The target was a TonB-dependent outer membrane receptor from Prevotella, possibly a single domain of it.

Target sequence: MMADLVRLLREGGYSCVLQKDGEVRTFHRRGVIDLYTLLVEDPGYMRNALLADKVIGKGAAAVVATAGVKEVYAEVISLPAVNLLRQAGVSVSWGERVSAIRNRAGDGWCPLETACREASTAEEAMPVVDGFVKRMFPDLAIKVNV

Starting minibinder sequence: QPPREFSEEEYAIVREVYKEVDKIVDIDDMDKAADVIRRELKRRMKEAGLGGRFSDKDAEYFADVYAAFR

Nothing was measured in the lab: every structure and outcome here is a computed prediction.

The first candidate carried Y11R, and its predicted target engagement fell far below that of the parent, the best design so far. Tyr11, in the binder's first helix, had rested against the target's Arg135 and Met136, whereas arginine reached only Met136. A positive charge probably made a poor neighbor for Arg135. The starting design remained the parent.

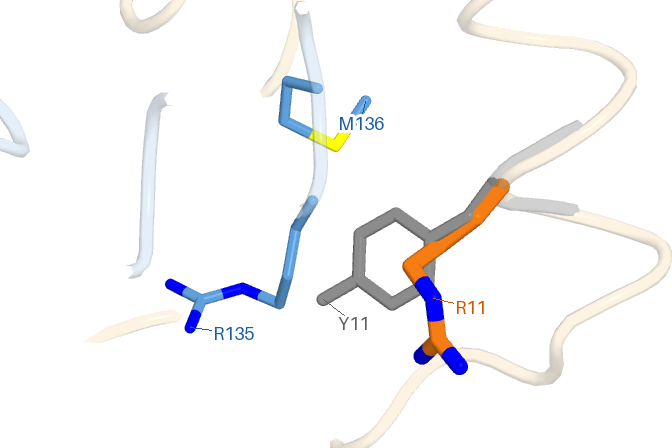
Y11R beside the target's Arg135 and Met136, with the old side chain in gray, the new one in orange and target residues in blue. These views use one predicted model apiece and draw its polar contacts as dashes; the description keeps to bonds found in a majority of the models.

The effect of A34V on predicted binding, judged against the parent, was neutral. In the binder's second helix, alanine and valine both leaned on the target's Arg104, while the binder's Gln1 lost touch with the target's Thr114. The extra bulk seemed to be tolerated without finding a new partner, and it was not kept.

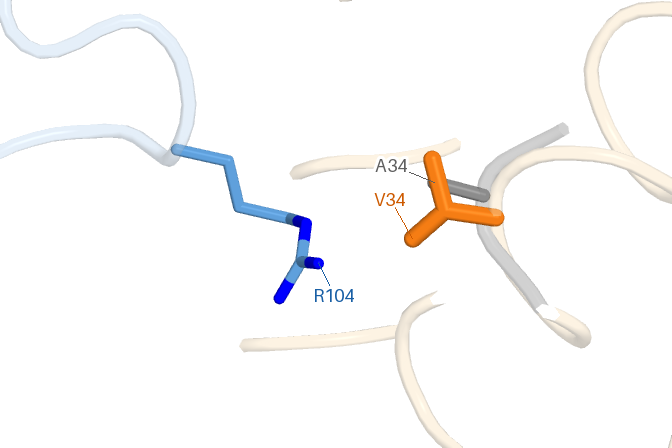
A34V next to the target's Arg104.

Following A68R/R70L, the binder's predicted affinity decreased. Ala68, in the binder's third helix, had formed a backbone hydrogen bond with the target's Val32. Arginine gave this up, bonding instead to the backbone of the target's Arg102 and lying against Arg104. At the binder's tip, Arg70 had touched the target's Ile33 and Phe137, but leucine met Val55 and Ile101. The binder's Phe69 also lost its backbone bond to the target's Ile33. The end of the binder had evidently shifted away from its backbone partners, though neither substitution could be blamed alone.

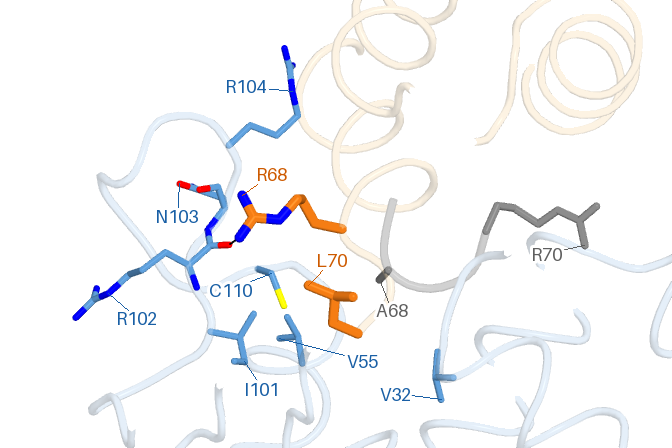
A68R/R70L, with the old binder laid onto the new pose, near the target's Val32, Val55, Ile101, Arg102 and Arg104.

Next, D64E/A68M was examined, and modelled binding was greatly diminished. Like the aspartate before it, the binder's Glu64 bonded to the backbone of the target's Arg104 and touched Pro111, and it also reached Asn103. The binder's Met68 kept the backbone bond to the target's Val32 and added contacts with Pro111, Leu112 and Phe132. Yet the binder's Ala34 came off the target's Arg104, and its Arg70 came off Ile33. The longer side chains may have propped the helix away from the surface, a reminder that added contacts need not mean a better fit.

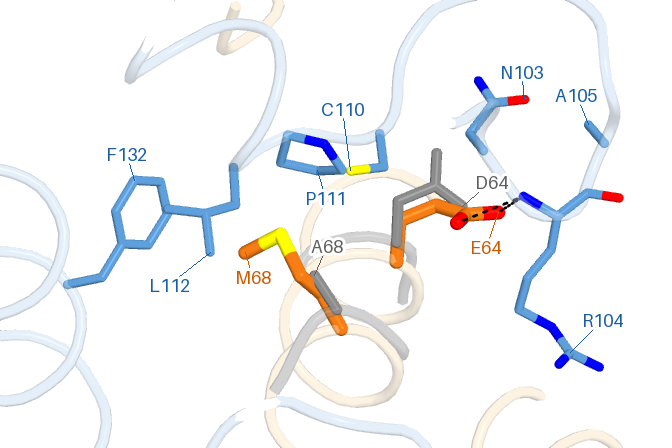
D64E/A68M among the target's Asn103, Arg104, Pro111, Leu112 and Phe132.

In terms of predicted binding, F69I was an improvement over the parent. Phe69, at the end of the binder's third helix, had sat among the target's hydrophobic Val32, Leu112, Phe132, Val133 and Phe137. Isoleucine kept the backbone hydrogen bonds to Val32 and Ile33 and nestled against Ile33, Phe132, Met136 and Phe137. The binder's Ala68 now reached the target's Phe132, and its Arg70 gained a backbone bond to Gly31. The more compact side chain plausibly let this whole segment settle closer. This candidate became the parent.

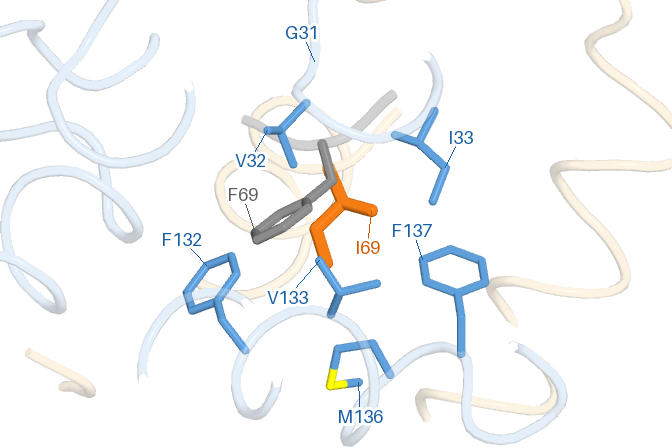
F69I among the target's Val32, Ile33, Phe132, Met136 and Phe137.

With E60V/V65I, predicted engagement was reduced relative to the new parent. Both positions lay in the binder's third helix. Glu60 had paired with the target's Arg104 in the starting design, but it had no consistent partner in this parent, and neither did valine. Isoleucine at 65 touched the target's Pro111 and Phe132, as valine had. However, the binder's Asp64 stopped leaning on the target's Arg104, and the new contacts of Ala68 and Arg70 disappeared. A salt bridge gained between the binder's Lys19 and the target's Asp139 did not make up for what looked like a less snug fit.

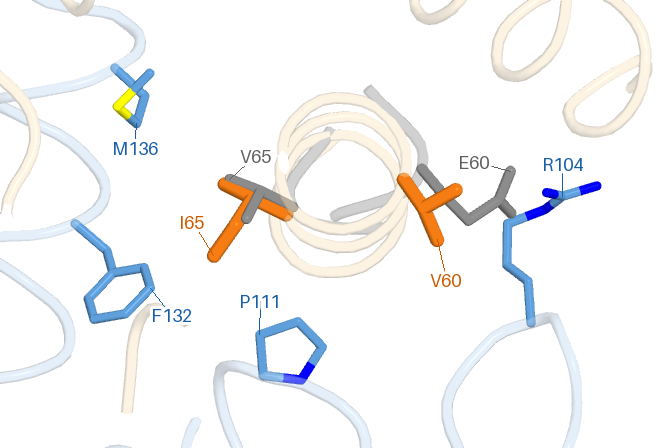
E60V/V65I near the target's Arg104, Pro111, Phe132 and Met136.

The computed effect of V65R on binding was a large reduction. The binder's Val65 had been tucked against the target's Pro111 and Phe132, and with arginine there, the binder could not be placed reliably. No new contacts could be read, but a long, charged side chain would be expected to suit such a nonpolar spot poorly.

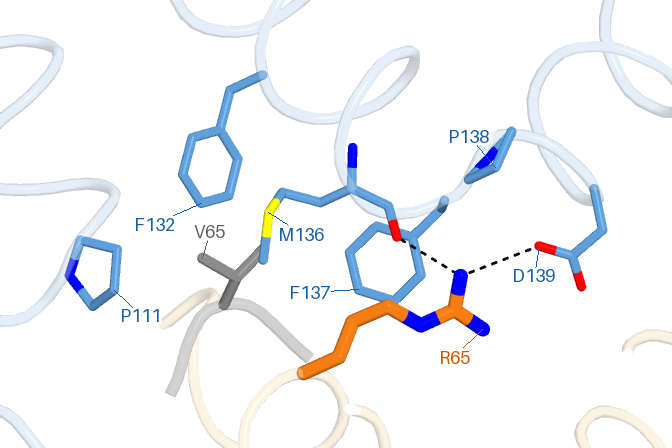
V65R with the target's Pro111, Phe132, Met136 and Phe137.

Predicted affinity following D28L/I69K dropped steeply. Asp28, in a binder loop, had only grazed the target's His28, whereas Ile69 had occupied the hydrophobic pocket around Phe132 and Phe137. Again, no dependable bound arrangement emerged. Burying a lysine is costly, which made I69K the likelier cause, although the pair did not separate the two effects.

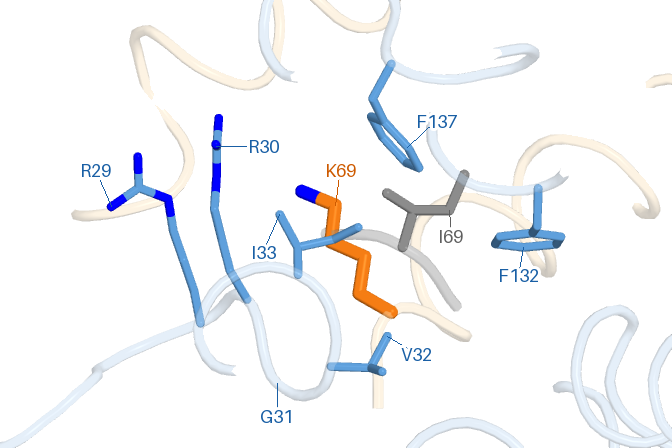
I69K near the target's Val32, Ile33, Phe132 and Phe137.

When I69V was examined, predicted binding was sharply diminished. The binder's Val69 preserved the backbone bonds to the target's Val32 and Ile33 and still touched Ile33, Phe132 and Phe137. It no longer reached Met136, and the binder's Ala68 slipped off the target's Phe132. Valine is only one carbon smaller than isoleucine, so the result suggested that this pocket had to be filled quite precisely.

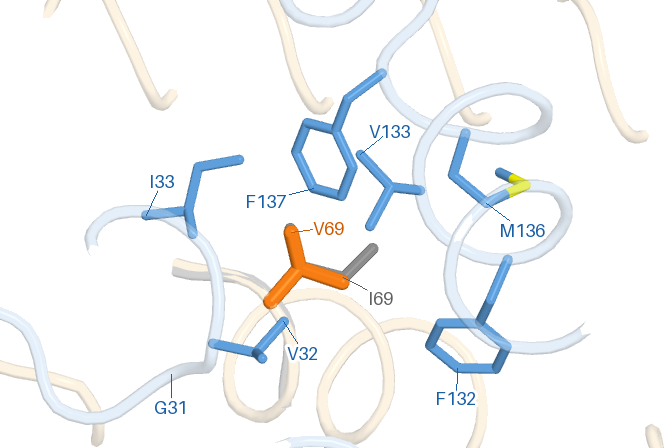
I69V among the target's Ile33, Phe132, Met136 and Phe137.

For modelled binding, A68Y/I69F was a long step backward from the parent. The binder's Tyr68 abandoned the target's Val32 and Phe132 for Ile101, Arg102, Asn103, Cys110 and Pro111, and it bonded to the backbone of Arg102. The binder's Phe69 returned to the hydrophobic pocket but kept its backbone bond only with the target's Ile33, and Arg70 lost its bond to the target's Gly31. Undoing F69I presumably cost something, and the bulky tyrosine may have further disturbed the backbone pairing.

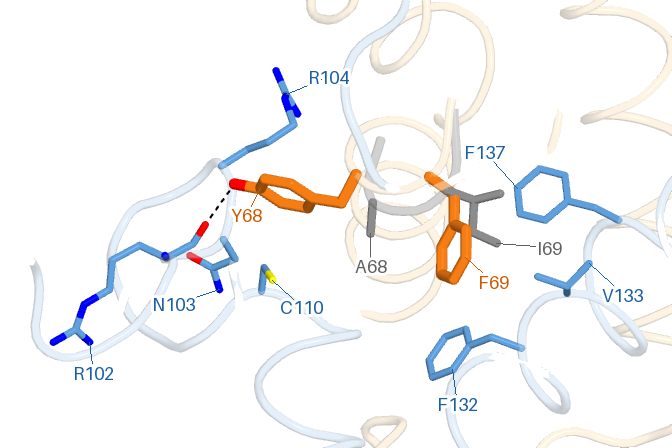
A68Y/I69F among the target's Arg102, Asn103, Cys110, Phe132 and Phe137.

On its own, V65I reduced predicted target engagement. The binder's Ile65 had the same partners as valine, the target's Pro111 and Phe132, while the binder's Ala68 lost contact with Phe132. This substitution was therefore enough to cause a decline without E60V. The extra carbon that helped at position 69 appeared to crowd position 65.

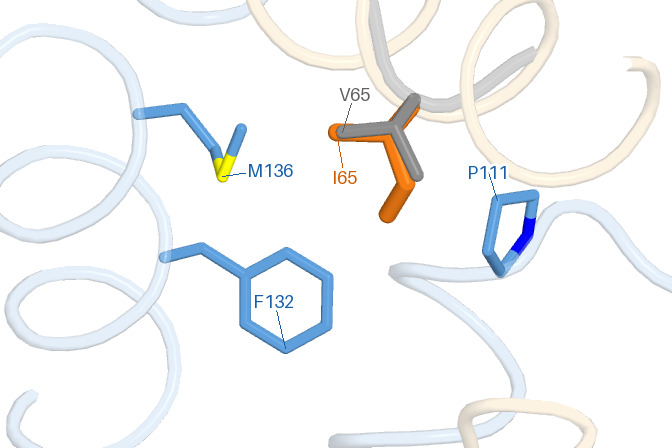
V65I against the target's Pro111, Phe132 and Met136.

Judged against the parent, the predicted effect of D28T on binding was neutral. The binder's Asp28 had brushed the target's His28, and threonine made no lasting contact, while the neighboring Ile27 picked up the target's Arg29. This loop position seemed to contribute little, which also fitted the suspicion that lysine was the problem in D28L/I69K. The parent was unchanged.

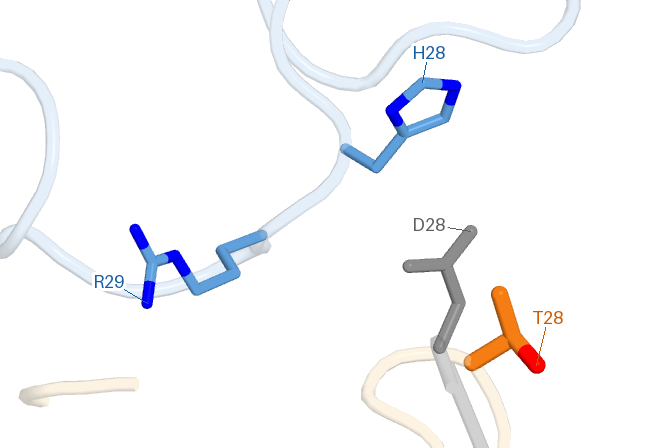
D28T beside the target's His28 and Arg29.

Following R38M/I69L, predicted affinity was maintained. Arg38, in the binder's second helix, had placed a positive charge near the target's Arg104, and methionine removed that charge without finding a regular partner. The binder's Leu69 reproduced the backbone bonds and side-chain contacts of isoleucine, including the one with the target's Met136. Elsewhere, the binder's Lys19 paired with the target's Asp139, and its Ala68 left Phe132. Leucine thus looked like a workable stand-in of equal size, although the substitutions could have offset each other. Neither was carried forward.

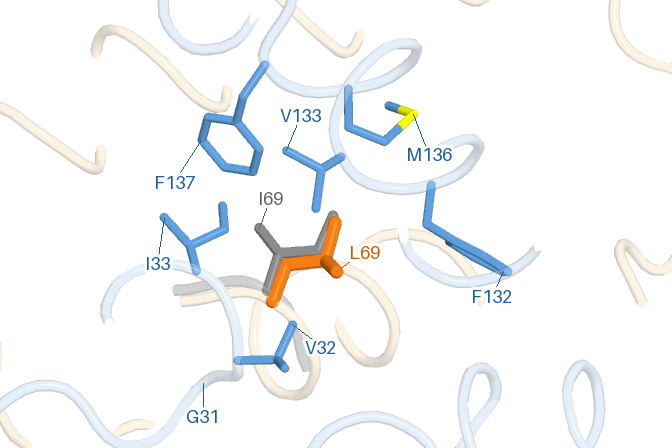
I69L among the target's Ile33, Phe132, Met136 and Phe137.

The next candidate carried R70D, which greatly diminished computed binding. The binder's Arg70 had been close to the target's similarly charged Arg29, and aspartate turned that apparent repulsion into a salt bridge. In doing so, it gave up contact with the target's Ile33 and Phe137, and its backbone bond moved from Gly31 to Arg30. Arginine's long hydrocarbon stem, lying on those hydrophobic residues, was probably worth more than the charge match.

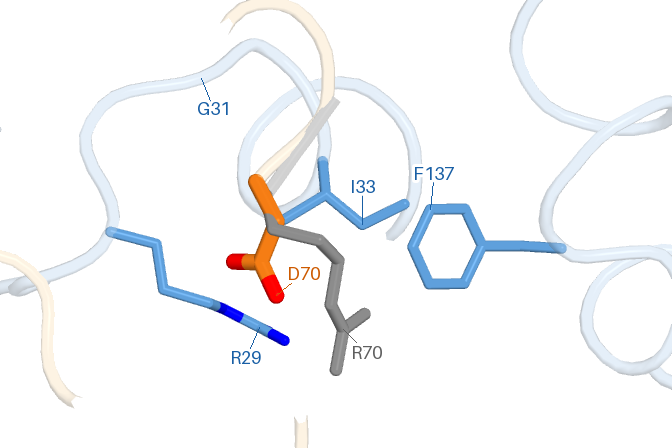
R70D near the target's Arg29, Gly31, Ile33 and Phe137.

In terms of predicted binding, Y11I/V14A was an improvement on the parent. In the binder's first helix, Tyr11 had hydrogen-bonded to the target's Arg135 and rested on both Arg135 and Met136. Isoleucine kept only the nonpolar contact with Arg135. The binder's Val14 had pressed on the target's Met136, which alanine hardly reached, and the binder's Ile27 gained contact with the target's Arg29. These contacts did not explain the gain well. Smaller side chains may have let the helix sit more comfortably, but the credit belonged to the pair. Both joined F69I in the new parent.

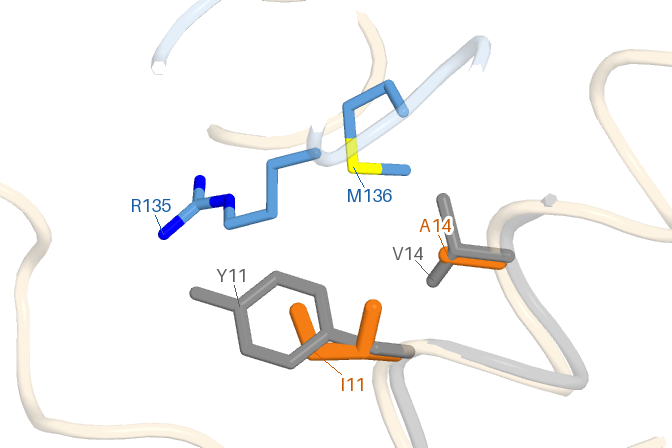
Y11I/V14A beside the target's Arg135 and Met136.

With V65A/I69F, predicted engagement fell far below the updated parent's. The binder's Ala65 still touched the target's Pro111 and Phe132, though with less side chain to offer. The binder's Phe69 contacted the target's Phe132, Val133, Met136 and Phe137 but lost both its side-chain contact and its backbone bond with Ile33. Shrinking one residue evidently did not compensate for enlarging its neighbor on the helix, and reaching Met136 was not sufficient in itself.

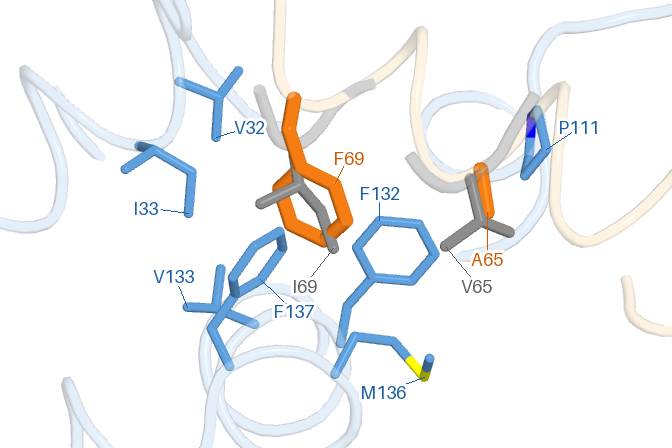
V65A/I69F among the target's Ile33, Pro111, Phe132, Met136 and Phe137.

The effect of V65R on predicted binding, now judged against this parent, was a large reduction. Replacing the binder's valine against the target's Pro111 and Phe132 once more left the binder's position uncertain. The repeat on a different background supported the inference that this site had no room for a long, charged residue.

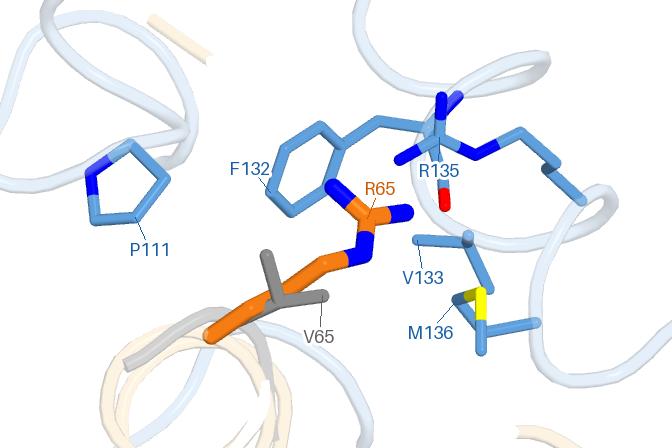
V65R, with the variant laid onto the earlier design's pose, near the target's Pro111, Phe132 and Met136.

Following Y61F/D64G, predicted affinity decreased markedly. In the binder's third helix, Phe61 kept tyrosine's contact with the target's Pro111 but lacked the hydroxyl that had bonded to Arg135. The binder's Asp64 had bonded to the backbone of the target's Arg104 and leaned on Arg104 and Pro111, whereas glycine only skimmed Pro111. Both substitutions removed polar anchors, and glycine also tends to destabilize helices, so either could have contributed. Neither was kept.

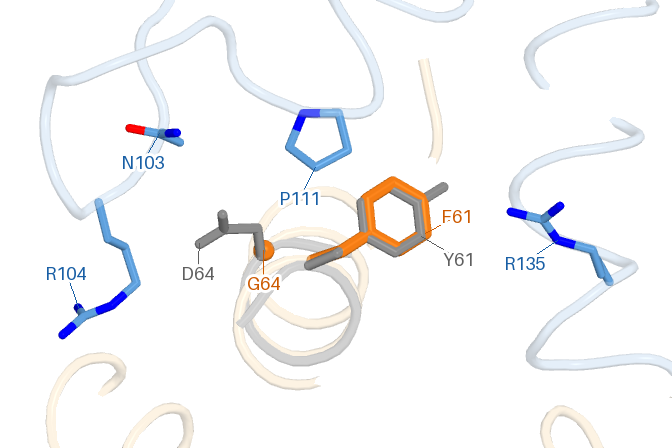
Y61F/D64G near the target's Asn103, Arg104, Pro111 and Arg135.

The best design overall carried Y11I/V14A/F69I. It was predicted to bind better than the starting design, with a confidently modelled interface.

Final sequence: QPPREFSEEEIAIAREVYKEVDKIVDIDDMDKAADVIRRELKRRMKEAGLGGRFSDKDAEYFADVYAAIR

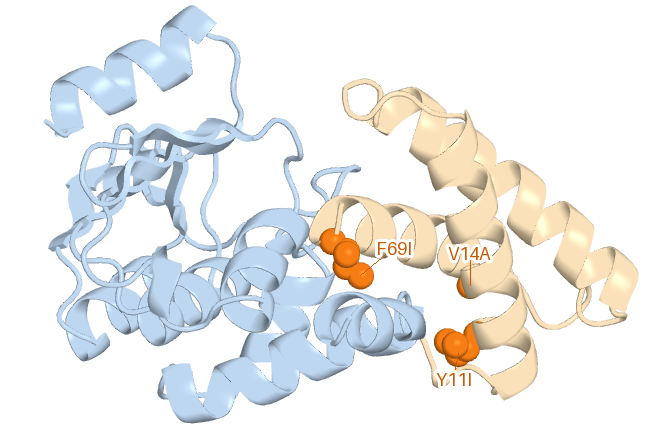
The whole final complex, with the target in pale blue, the binder in pale orange and the side chains that differ from the start as orange spheres.

Taken together, the predictions favored a close fit of the binder's third helix against the target's hydrophobic surface. Position 69 did best with isoleucine, or possibly leucine, among the target's Ile33, Phe132, Met136 and Phe137, with its backbone bonded to Val32 and Ile33. Binder position 65 favored valine against the target's Pro111 and Phe132. Alanine at 68 preserved the backbone bond to the target's Val32, and every larger residue tried there, always alongside another substitution, came with a loss. Arginine at 70 was preferred for lying along the target's Phe137, despite the nearby Arg29.

Around this core, the best model retained polar links from the binder's Asp31 and Asp64 to the target's Arg104, and from its Tyr61 and Arg15 to the target's Arg135. The binder's Tyr18, Phe62 and Tyr66 covered the target's Met136 and Phe137, and the first helix favored the smaller, nonpolar pair Ile11 and Ala14. Binder positions 28 and 34 tolerated modest changes. The predictions argued against positive charge at 11, 65 or 69, extra bulk at 65 or 68, an undersized or aromatic residue at 69, removing the polar groups at 61 and 64 together, and trading the hydrophobic contact at 70 for a salt bridge.